# Fitting an antibody to the spore protein Tlp

A phenylalanine stands out on one helix of Tlp, an oily ring in a sequence crowded with charged and polar residues. Tlp, a small, acid-soluble spore protein from Bacillaceae, is our target, and the binder is an antibody Fv. Every structure and outcome here is a computational prediction, and none has been tested in the lab.

Target sequence: MEWQAKPDDRSDNAEKIRNTIENTKENMRKADFSMKFSNEQDKQNAIEKNQRRKESIEGLQKELQEEQAFSNRND

Starting design: VH: QVQLVQSGAEVKKPGSSVKVSCKAFGGLSNLPALSWVRQAPGQGLEWMGRINLVFDTINYAQKFQGRVTLIADKSTNTAYMELSSLRSEDTAVYYCAGLLLTEDDYGFIIWGQGTMVTVSS VL: DIQMTQSPSSLSASVGDRVTITCRASQGVDTLLAWYQQKPEKAPKSLIYAASRLESGVPSRFSGSGSGTDFTLTISSLQPEDFATYYCQQYKSSLSTFGGGTKVEIK

Here is the predicted structure of the unmutated complex.
């Protein structure tokens, strides 16, 4: 029987997720900008890494929705 | 906000090397890039090279390739420019110039105060 | 390397005049061009970035225009504090370059 999720550990989870999303977005912005004066290998590496960052953000945004829904229900 | 503060003036003999420092108050890792620019007395601005602080790669102007070394130490928020085999033509003010990213994804340059390097026998 | 040809190399103008300075790039640089003002014995000061965007705190009499290879800095009504040398810089290529400068003298 696995009915009990845990409670207080989630009190700051949404904030942590928001911060991770914002840091990842900022890293994408810096990489996008730096590509403008980079060689072709660094440009390609940055494109690939930013694609992975974009996918990570999409996953984190879904997780943030779940954390916000859980928090509203328990308030 | 980032502020760039450079080391003091230097007097050097021909054939020696100089190492100019540039400390980034506000954090070196907050800059996408940092460039070095020099200006001989009465002359224009001359780009020497740039450290890409995102990829840790360096581009040197062809004129300085082989004589200039650019270094970034993120742990001390300090960048360095070392110029070797000095000659009298290297007498100039040396600037570090940080590239900042605006909120609308454009870059602008902030300048250090400059370091006078005089090469004389 | 992308060469930046800046003209004129110097000019004299009166307070209130409209001043135009041009830069031409040997290859297209899109809008990745900056303008700087430098007064004697001072570090350069950023005026314009991305060809046309005014830096914070810069008076609105300064404007920039152009894209590709041809760029212009305009001072719509020259003031006594605008006595300076002006430089353009392209930062599109991995090897950045400056124009030769334009010295603006007030009559």
């Amino acid at each position: 029987m696995e009915w009990q999720a845990k409670p207080d550990d989630r009190s700051d989870n949404a904030e942590k997720i928001r911060n991770t999303i914002e840091n990842t977005k900022e890293n994408m912005r810096k990489a996008d900008f730096s590509m403008k004066f980079s060689n072709e290998q660094d440009k390609q590496n940055a494109i690939e890494k930013n694609q992975r960052r974009k996918e990570s953000i999409e996953g984190l945004q879904k997780e943030l929705q779940e954390e916000q829904a859980f928090s509203n229900r328990n308030d | 906000q980032v502020q760039l503060v450079q080391s003091g003036a230097e007097v050097k003999k021909p054939g020696s090397s100089v190492k100019v420092s540039c400390k980034a108050f506000g954090g070196l890792s907050n800059l996408p890039a940092l460039s070095w620019v020099r200006q001989a007395p009465g002359q224009g601005l001359e780009w020497m090279g740039r450290i890409n602080l995102v990829f840790d790669t360096i581009n040197y102007a062809q004129k300085f390739q082989g004589r200039v070394t650019l270094i970034a130490d993120k742990s001390t928020n300090t960048a360095y420019m070392e110029l070797s085999s000095l000659r009298s033509e290297d007498t100039a003010v040396y600037y570090c110039a940080g590239l900042l990213l605006t909120e609308d994804d454009y870059g602008f340059i902030i300048w250090g105060q400059g370091t006078m390097v005089t090469v004389s026998s | 390397d992308i060469q930046m040809t800046q003209s004129p190399s110097s000019l004299s103008a009166s307070v209130g005049d409209r001043v135009t300075i041009t830069c031409r790039a040997s290859q297209g640089v899109d809008t990745l061009l900056a303008w700087y003002q430098q007064k004697p014995e001072k570090a350069p000061k950023s005026l314009i970035y991305a060809a046309s965007r005014l830096e914070s705190g810069v008076p609105s009499r300064f404007s920039g225009s152009g894209s590709g290879t041809d760029f212009t800095l305009t001072i719509s009504s020259l003031q006594p504090e605008d006595f300076a040398t002006y430089y353009c810089q392209q930062y599109k290529s991995s090897l950045s370059t400056f124009g030769g400068g334009t010295k603006v003298e007030i009559k």

Binder residues are marked HC for the heavy chain or LC for the light chain, and numbering runs sequentially along each chain shown. Each candidate is made from the best design so far and compared with it.

## Candidate 1: HC Thr57Val/LC Tyr91Arg

HC Thr57 in CDR-H2 trades its hydroxyl for a methyl, while LC Tyr91 in CDR-L3 trades its ring for a positive charge. The starting design has no reliable placement on Tlp, so what they touch is unknown.

Carrying these edits, the antibody is predicted to be a weaker binder than the start. Its placement remains uncertain, leaving no contacts to explain the decline, and both edits are dropped.

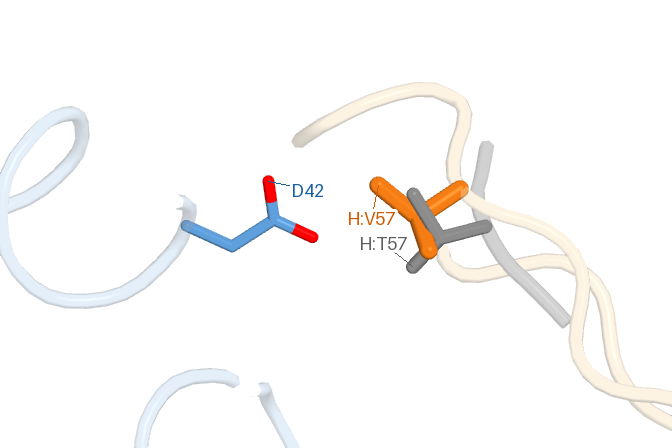
HC Thr57Val beside target Asp42, with the old side chain in gray, the new one in orange and the target's residues in blue. Here and below, any dashes link polar atoms that lie close in one sampled model; only those that persist from model to model count as bonds in the text.

## Candidate 2: HC Leu101Arg/HC Glu103Gly

These edits make CDR-H3 more positive, replacing a hydrophobic side chain and removing an acid. Neither original residue has a known partner.

For this variant, predicted affinity falls. The added positive charge or the glycine's flexibility could be responsible, but there is no dependable complex to consult. The starting design stays.

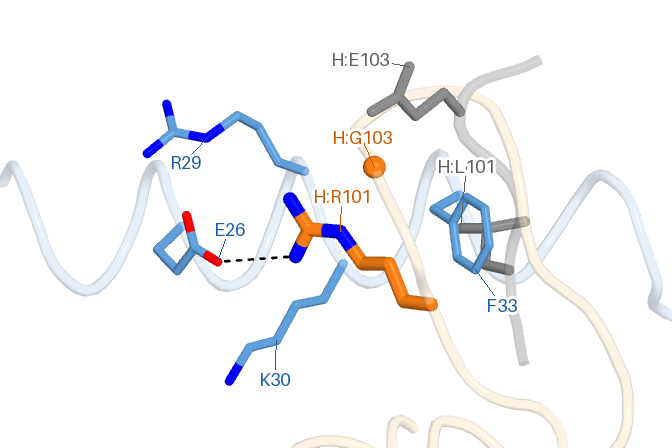
HC Leu101Arg/HC Glu103Gly, with the old binder laid onto the new pose, near target Glu26, Arg29, Lys30 and Phe33.

## Candidate 3: HC Asp105Thr/HC Tyr106Arg

Further along CDR-H3, where contacts are also unknown, an acid becomes neutral and an aromatic residue becomes basic.

With this pair, the modelled antibody appears to bind less tightly, so it is set aside. No clear pose emerges, though two similar results hint that this loop tolerates extra positive charge poorly at these positions.

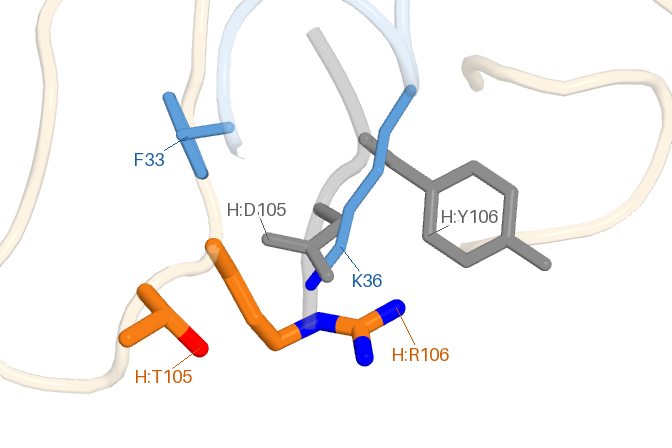
HC Asp105Thr/HC Tyr106Arg, with the old binder laid onto the new pose, near target Phe33 and Lys36.

## Candidate 4: HC Asn59Ala/LC Leu32Ala

A polar residue in CDR-H2 and a hydrophobic one in CDR-L1, neither with an established contact, both shrink to alanine.

Predicted affinity goes down, and the edits are discarded. Trimming may remove useful surface, but the unsettled complex cannot show which side chain is missed.

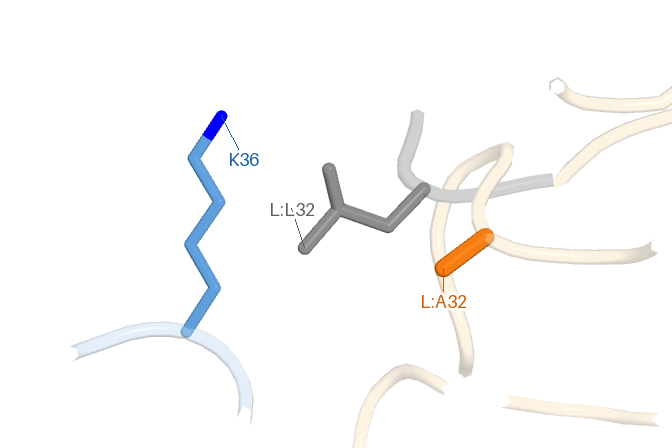
LC Leu32Ala beside target Lys36.

## Candidate 5: HC Arg50Phe/HC Asn59Leu

Two polar CDR-H2 residues with unknown partners become hydrophobic, and the loop loses a positive charge.

The affinity prediction shows no real departure from the best design so far. Extra hydrophobic surface here is not enough to settle the antibody on Tlp, and neither edit is kept.

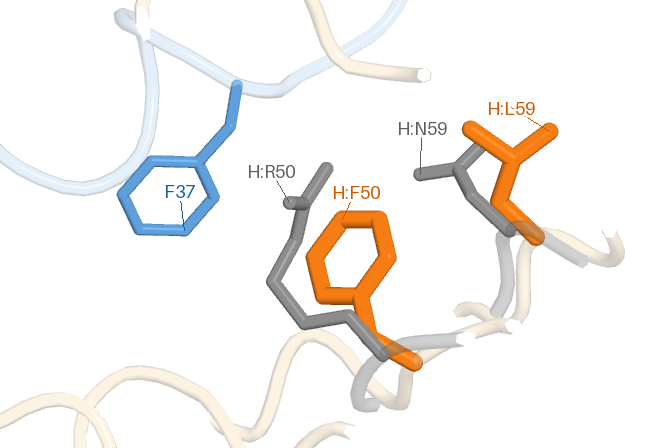
HC Arg50Phe/HC Asn59Leu beside target Phe37.

## Candidate 6: HC Gly107Ala

This edit adds a methyl group to a CDR-H3 glycine with no known contact, limiting the shapes its backbone can take.

Carrying HC Gly107Ala, the antibody is expected to bind about as well as before. The position seems to accept a methyl without benefiting from it. The pose is still unresolved, and glycine stays.

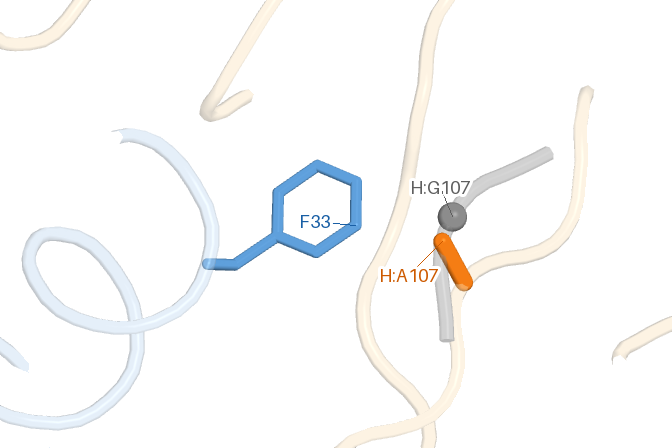
HC Gly107Ala beside target Phe33.

## Candidate 7: HC Asn30Ser/HC Asp56Gly

An asparagine in CDR-H1 shortens to serine, and an aspartate in CDR-H2 loses its side chain. Neither has an identifiable target partner.

For this variant, computed affinity stays roughly level, again without a trustworthy pose. These side chains may matter little, or their effects may cancel. The edits are not carried forward.

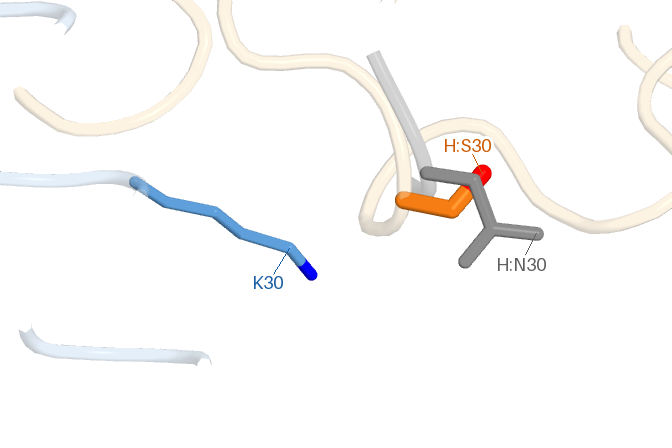
HC Asn30Ser beside target Lys30.

## Candidate 8: HC Phe55Tyr/HC Gly107Thr

The ring at HC 55 in CDR-H2 gains a hydroxyl, and the CDR-H3 glycine gains a branched side chain. Their starting contacts are unknown.

With these edits, the antibody is predicted to bind less tightly, and both are dropped. Added bulk at either position might interfere, but no reliable structure confirms that.

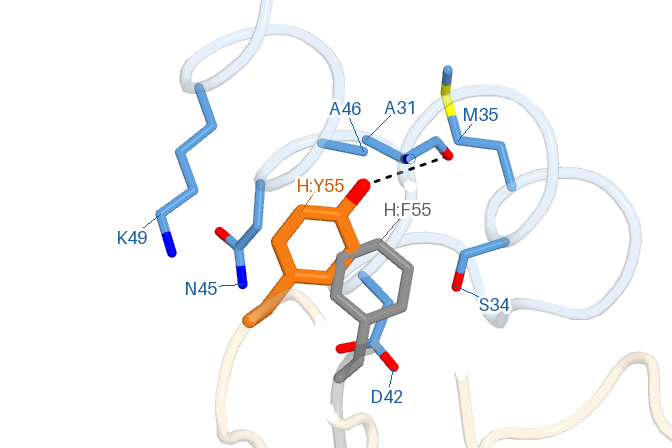
HC Phe55Tyr among target Ala31, Ser34, Met35, Asp42, Asn45, Ala46 and Lys49.

## Candidate 9: HC Phe55Met/LC Lys92Asp

The same CDR-H2 ring becomes a flexible methionine, while a CDR-L3 lysine gives way to an acid. Neither old residue can be placed against Tlp.

Predicted affinity goes up, making this the best design so far, and the antibody now takes a definite pose. HC Met55 rests against target Ser34, Ser38 and Asp42, while LC Asp92 just grazes target Lys36.

Methionine may follow the helix surface better than a rigid ring, and removing LC Lys92 may ease repulsion from target Lys36. The edits arrive together, so neither gets sole credit.

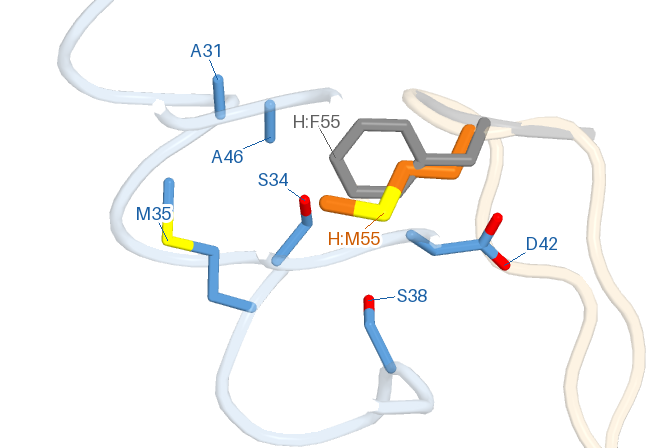
HC Phe55Met among target Ala31, Ser34, Met35, Ser38, Asp42 and Ala46.

## Candidate 10: HC Met55His

HC Met55, lying against target Ser34, Ser38 and Asp42, is replaced by a polar ring.

The prediction is a decline in affinity from the best design so far, and the pose becomes uncertain again. Methionine stays. No design with phenylalanine, tyrosine or histidine here has settled on Tlp, which suggests that this surface prefers a pliable, nonpolar chain.

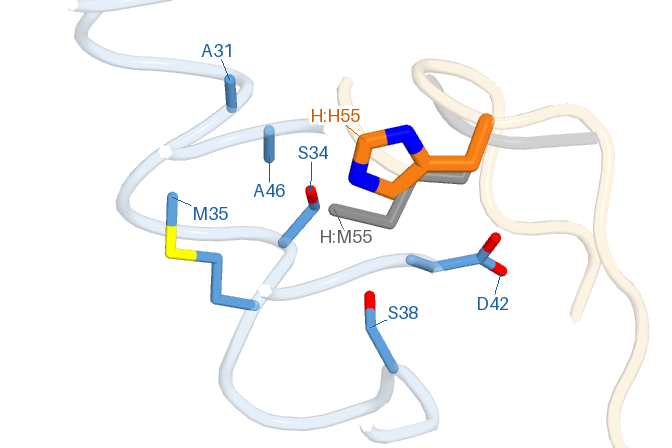
HC Met55His among target Ala31, Ser34, Met35, Ser38, Asp42 and Ala46.

## Candidate 11: HC Thr57Tyr

HC Thr57 in CDR-H2 makes only glancing contact with target Asp42. Tyrosine keeps a hydroxyl but mounts it on a large ring.

Carrying HC Thr57Tyr, the antibody is predicted to be a weaker binder, and it loses its defined placement. The ring may be too large for this spot, so threonine remains.

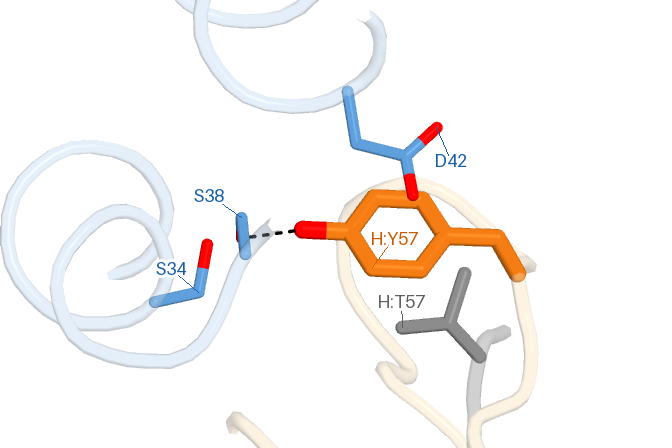
HC Thr57Tyr near target Ser34, Ser38 and Asp42.

## Candidate 12: HC Leu101Phe

HC Leu101 in CDR-H3 nestles against target Arg29, Lys30 and Phe33. Phenylalanine is also hydrophobic, but larger and flatter.

For the HC Leu101Phe variant, predicted affinity falls and no dependable pose survives. Leucine is retained. It probably fits between the target's ring and the hydrocarbon stems of the two basic residues. A need for compact, nonpolar shape would also fit the arginine result in candidate 2.

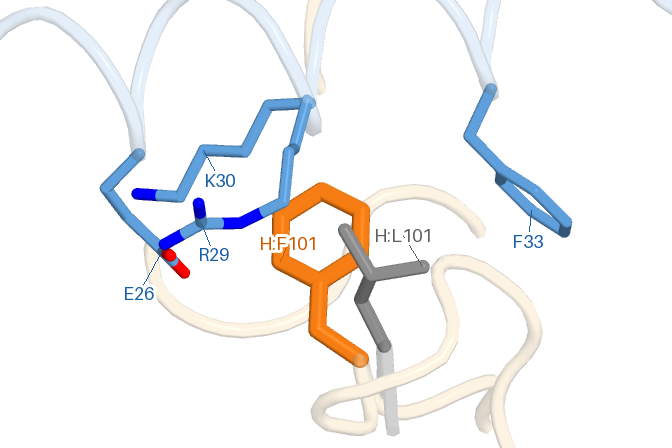
HC Leu101Phe near target Glu26, Arg29, Lys30 and Phe33.

## Candidate 13: HC Asp105Leu

HC Asp105 in CDR-H3 forms a salt bridge with target Arg29. Leucine has a similar branched outline but no charge.

With HC Asp105Leu, the modelled antibody appears to bind less tightly, and its position becomes unclear. Losing the salt bridge is the likely cause, consistent with the neutral threonine in candidate 3. Aspartate stays.

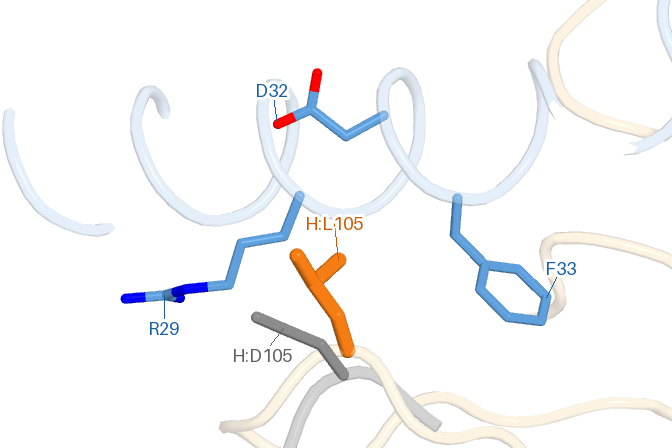
HC Asp105Leu near target Arg29, Asp32 and Phe33.

## Candidate 14: LC Asp92Gly

LC Asp92 in CDR-L3 only brushes target Lys36. Glycine removes its side chain entirely.

Predicted affinity for the LC Asp92Gly variant goes up, and it becomes the best design so far. The glycine lightly touches target Lys36 and Phe37, too little to explain the gain. An acid is evidently unnecessary here, and extra room or backbone freedom may help the loop settle.

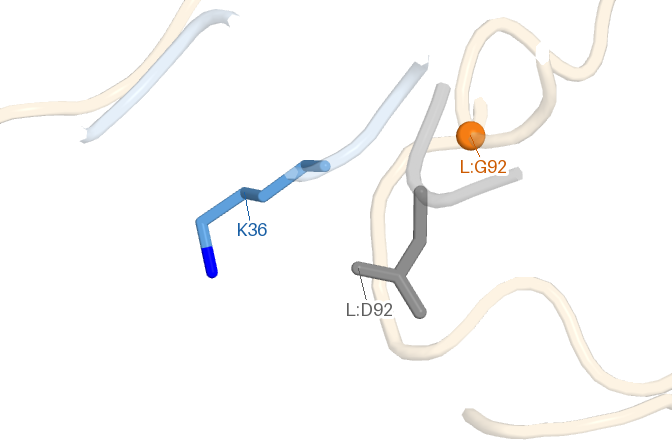
LC Asp92Gly beside target Lys36.

## Candidate 15: HC Pro32Leu

HC Pro32 in CDR-H1 just reaches target Lys30. Leucine extends further and frees the backbone from proline's ring.

Computed affinity improves on the best design so far, and the edit is kept. HC Leu32 presses against target Lys30 and Phe33, while HC Leu99 gives up its packing against that phenylalanine. The longer side chain probably covers the target's ring and lysine stem well enough to outweigh the loss.

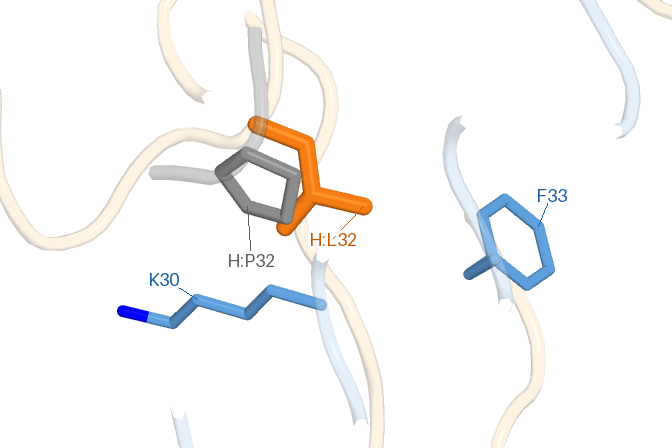
HC Pro32Leu beside target Lys30 and Phe33.

## Candidate 16: HC Thr57Gln/LC Gly92Arg

HC Thr57 now rests on target Asp42, and LC Gly92 skims target Lys36 and Phe37. Both receive longer side chains, one polar and one positive.

Carrying this pair, the antibody is predicted to be a much weaker binder, and the edits are dropped. HC Gln57 still meets target Asp42, and LC Arg92 hydrogen bonds to the backbone of target Lys36. However, HC Met55 loses its packing against target Met35 and Ser38.

The added bulk may shift CDR-H2, or the arginine may be repelled by the target's lysine. A new hydrogen bond need not mean a better interface.

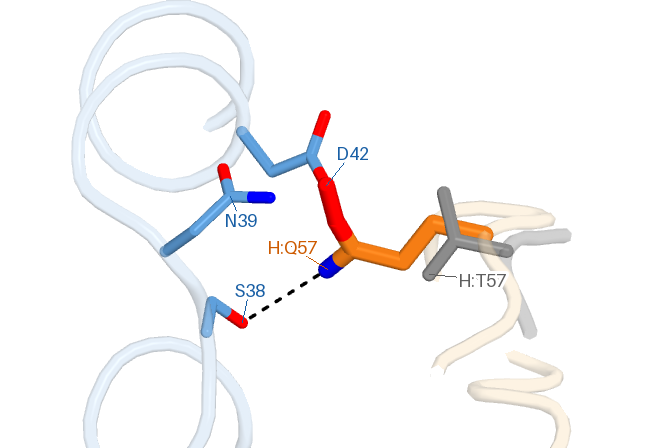
HC Thr57Gln near target Ser38, Asn39 and Asp42.

## Candidate 17: HC Phe108Arg/LC Ser94Thr

HC Phe108 in CDR-H3, which has no consistent contact with Tlp, becomes arginine. LC Ser94 in CDR-L3, which grazes target Phe37, gains a methyl.

For this variant, predicted affinity rises, and both edits carry forward. LC Thr94 sits against target Ser38 and Asn39, while HC Arg108 finds no lasting partner on the target.

CDR-H2 also changes its hold. HC Asn52 gains a hydrogen bond to target Ser38, and HC Val54 settles against target Ser34. HC Arg50 loses its hydrogen bond to the backbone of target Phe37, and HC Met55 its packing against target Ser38. The threonine offers the more visible explanation, but the arginine could act indirectly by reshaping its loop.

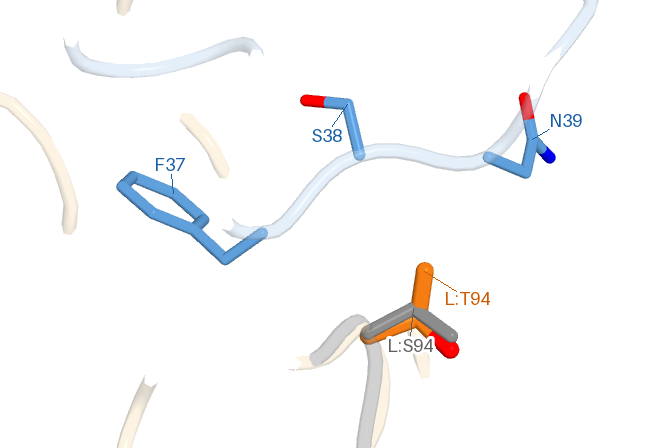
LC Ser94Thr near target Phe37, Ser38 and Asn39.

## Candidate 18: HC Leu32Arg/HC Thr57Met

HC Leu32, which covers target Lys30 and Phe33, becomes positively charged. HC Thr57, again only brushing target Asp42, becomes longer and nonpolar.

With these edits, the antibody is predicted to bind far less tightly and has no reliable pose. Neither is kept. Arginine plausibly spoils the packing and repels target Lys30, although the methionine may share the blame.

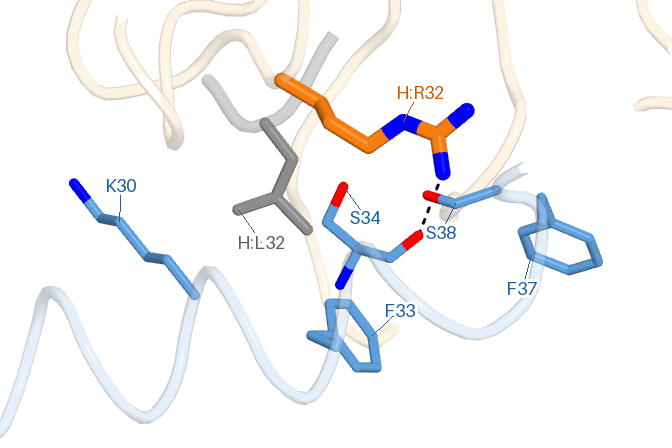
HC Leu32Arg near target Lys30, Phe33, Ser34, Phe37 and Ser38.

## The final design

The overall best is candidate 17, which differs from the start by HC Pro32Leu/HC Phe55Met/HC Phe108Arg/LC Lys92Gly/LC Ser94Thr. It is predicted to bind far better than the starting design, with moderate confidence in the modelled interface.

Final sequence: VH: QVQLVQSGAEVKKPGSSVKVSCKAFGGLSNLLALSWVRQAPGQGLEWMGRINLVMDTINYAQKFQGRVTLIADKSTNTAYMELSSLRSEDTAVYYCAGLLLTEDDYGRIIWGQGTMVTVSS VL: DIQMTQSPSSLSASVGDRVTITCRASQGVDTLLAWYQQKPEKAPKSLIYAASRLESGVPSRFSGSGSGTDFTLTISSLQPEDFATYYCQQYGSTLSTFGGGTKVEIK

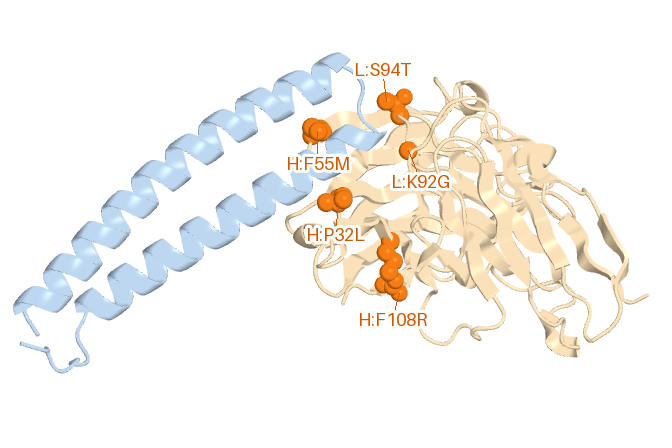
The whole final complex, with Tlp in pale blue, the binder in pale orange and the side chains that differ from the start as orange spheres.

## What Tlp wants from a binder

The predictions favor nonpolar cover for the target's two helical phenylalanines. HC Leu32, HC Leu101 and LC Leu32 surround target Phe33, while HC Ala33, HC Arg50 and HC Leu99 lie against target Phe37. Alongside them, HC Val54 meets target Lys30, Ala31 and Ser34, and the flexible HC Met55 spans target Ser34, Met35, Asp42 and Ala46.

Around that core, the favored design matches the target's basic residues with acids: HC Asp105 pairs with target Arg29, and LC Asp30 with target Lys36. Backbone hydrogen bonds link HC Ser29 to target Lys30 and HC Thr102 to target Arg29. Small polar side chains, HC Asn52 and LC Thr94, suit the target's loop at Ser38 and Asn39, and glycine fares best of the residues tried at LC 92.

The predictions argue against rings at HC 55, HC 57 and HC 101, and against removing the acid at HC 105. They also discourage other replacements for HC Thr57 and arginine at HC 32, HC 101 or LC 92, though that evidence comes only from paired edits. Overall, they favor well-fitted aliphatic side chains against the helix, with acids placed where they can form salt bridges.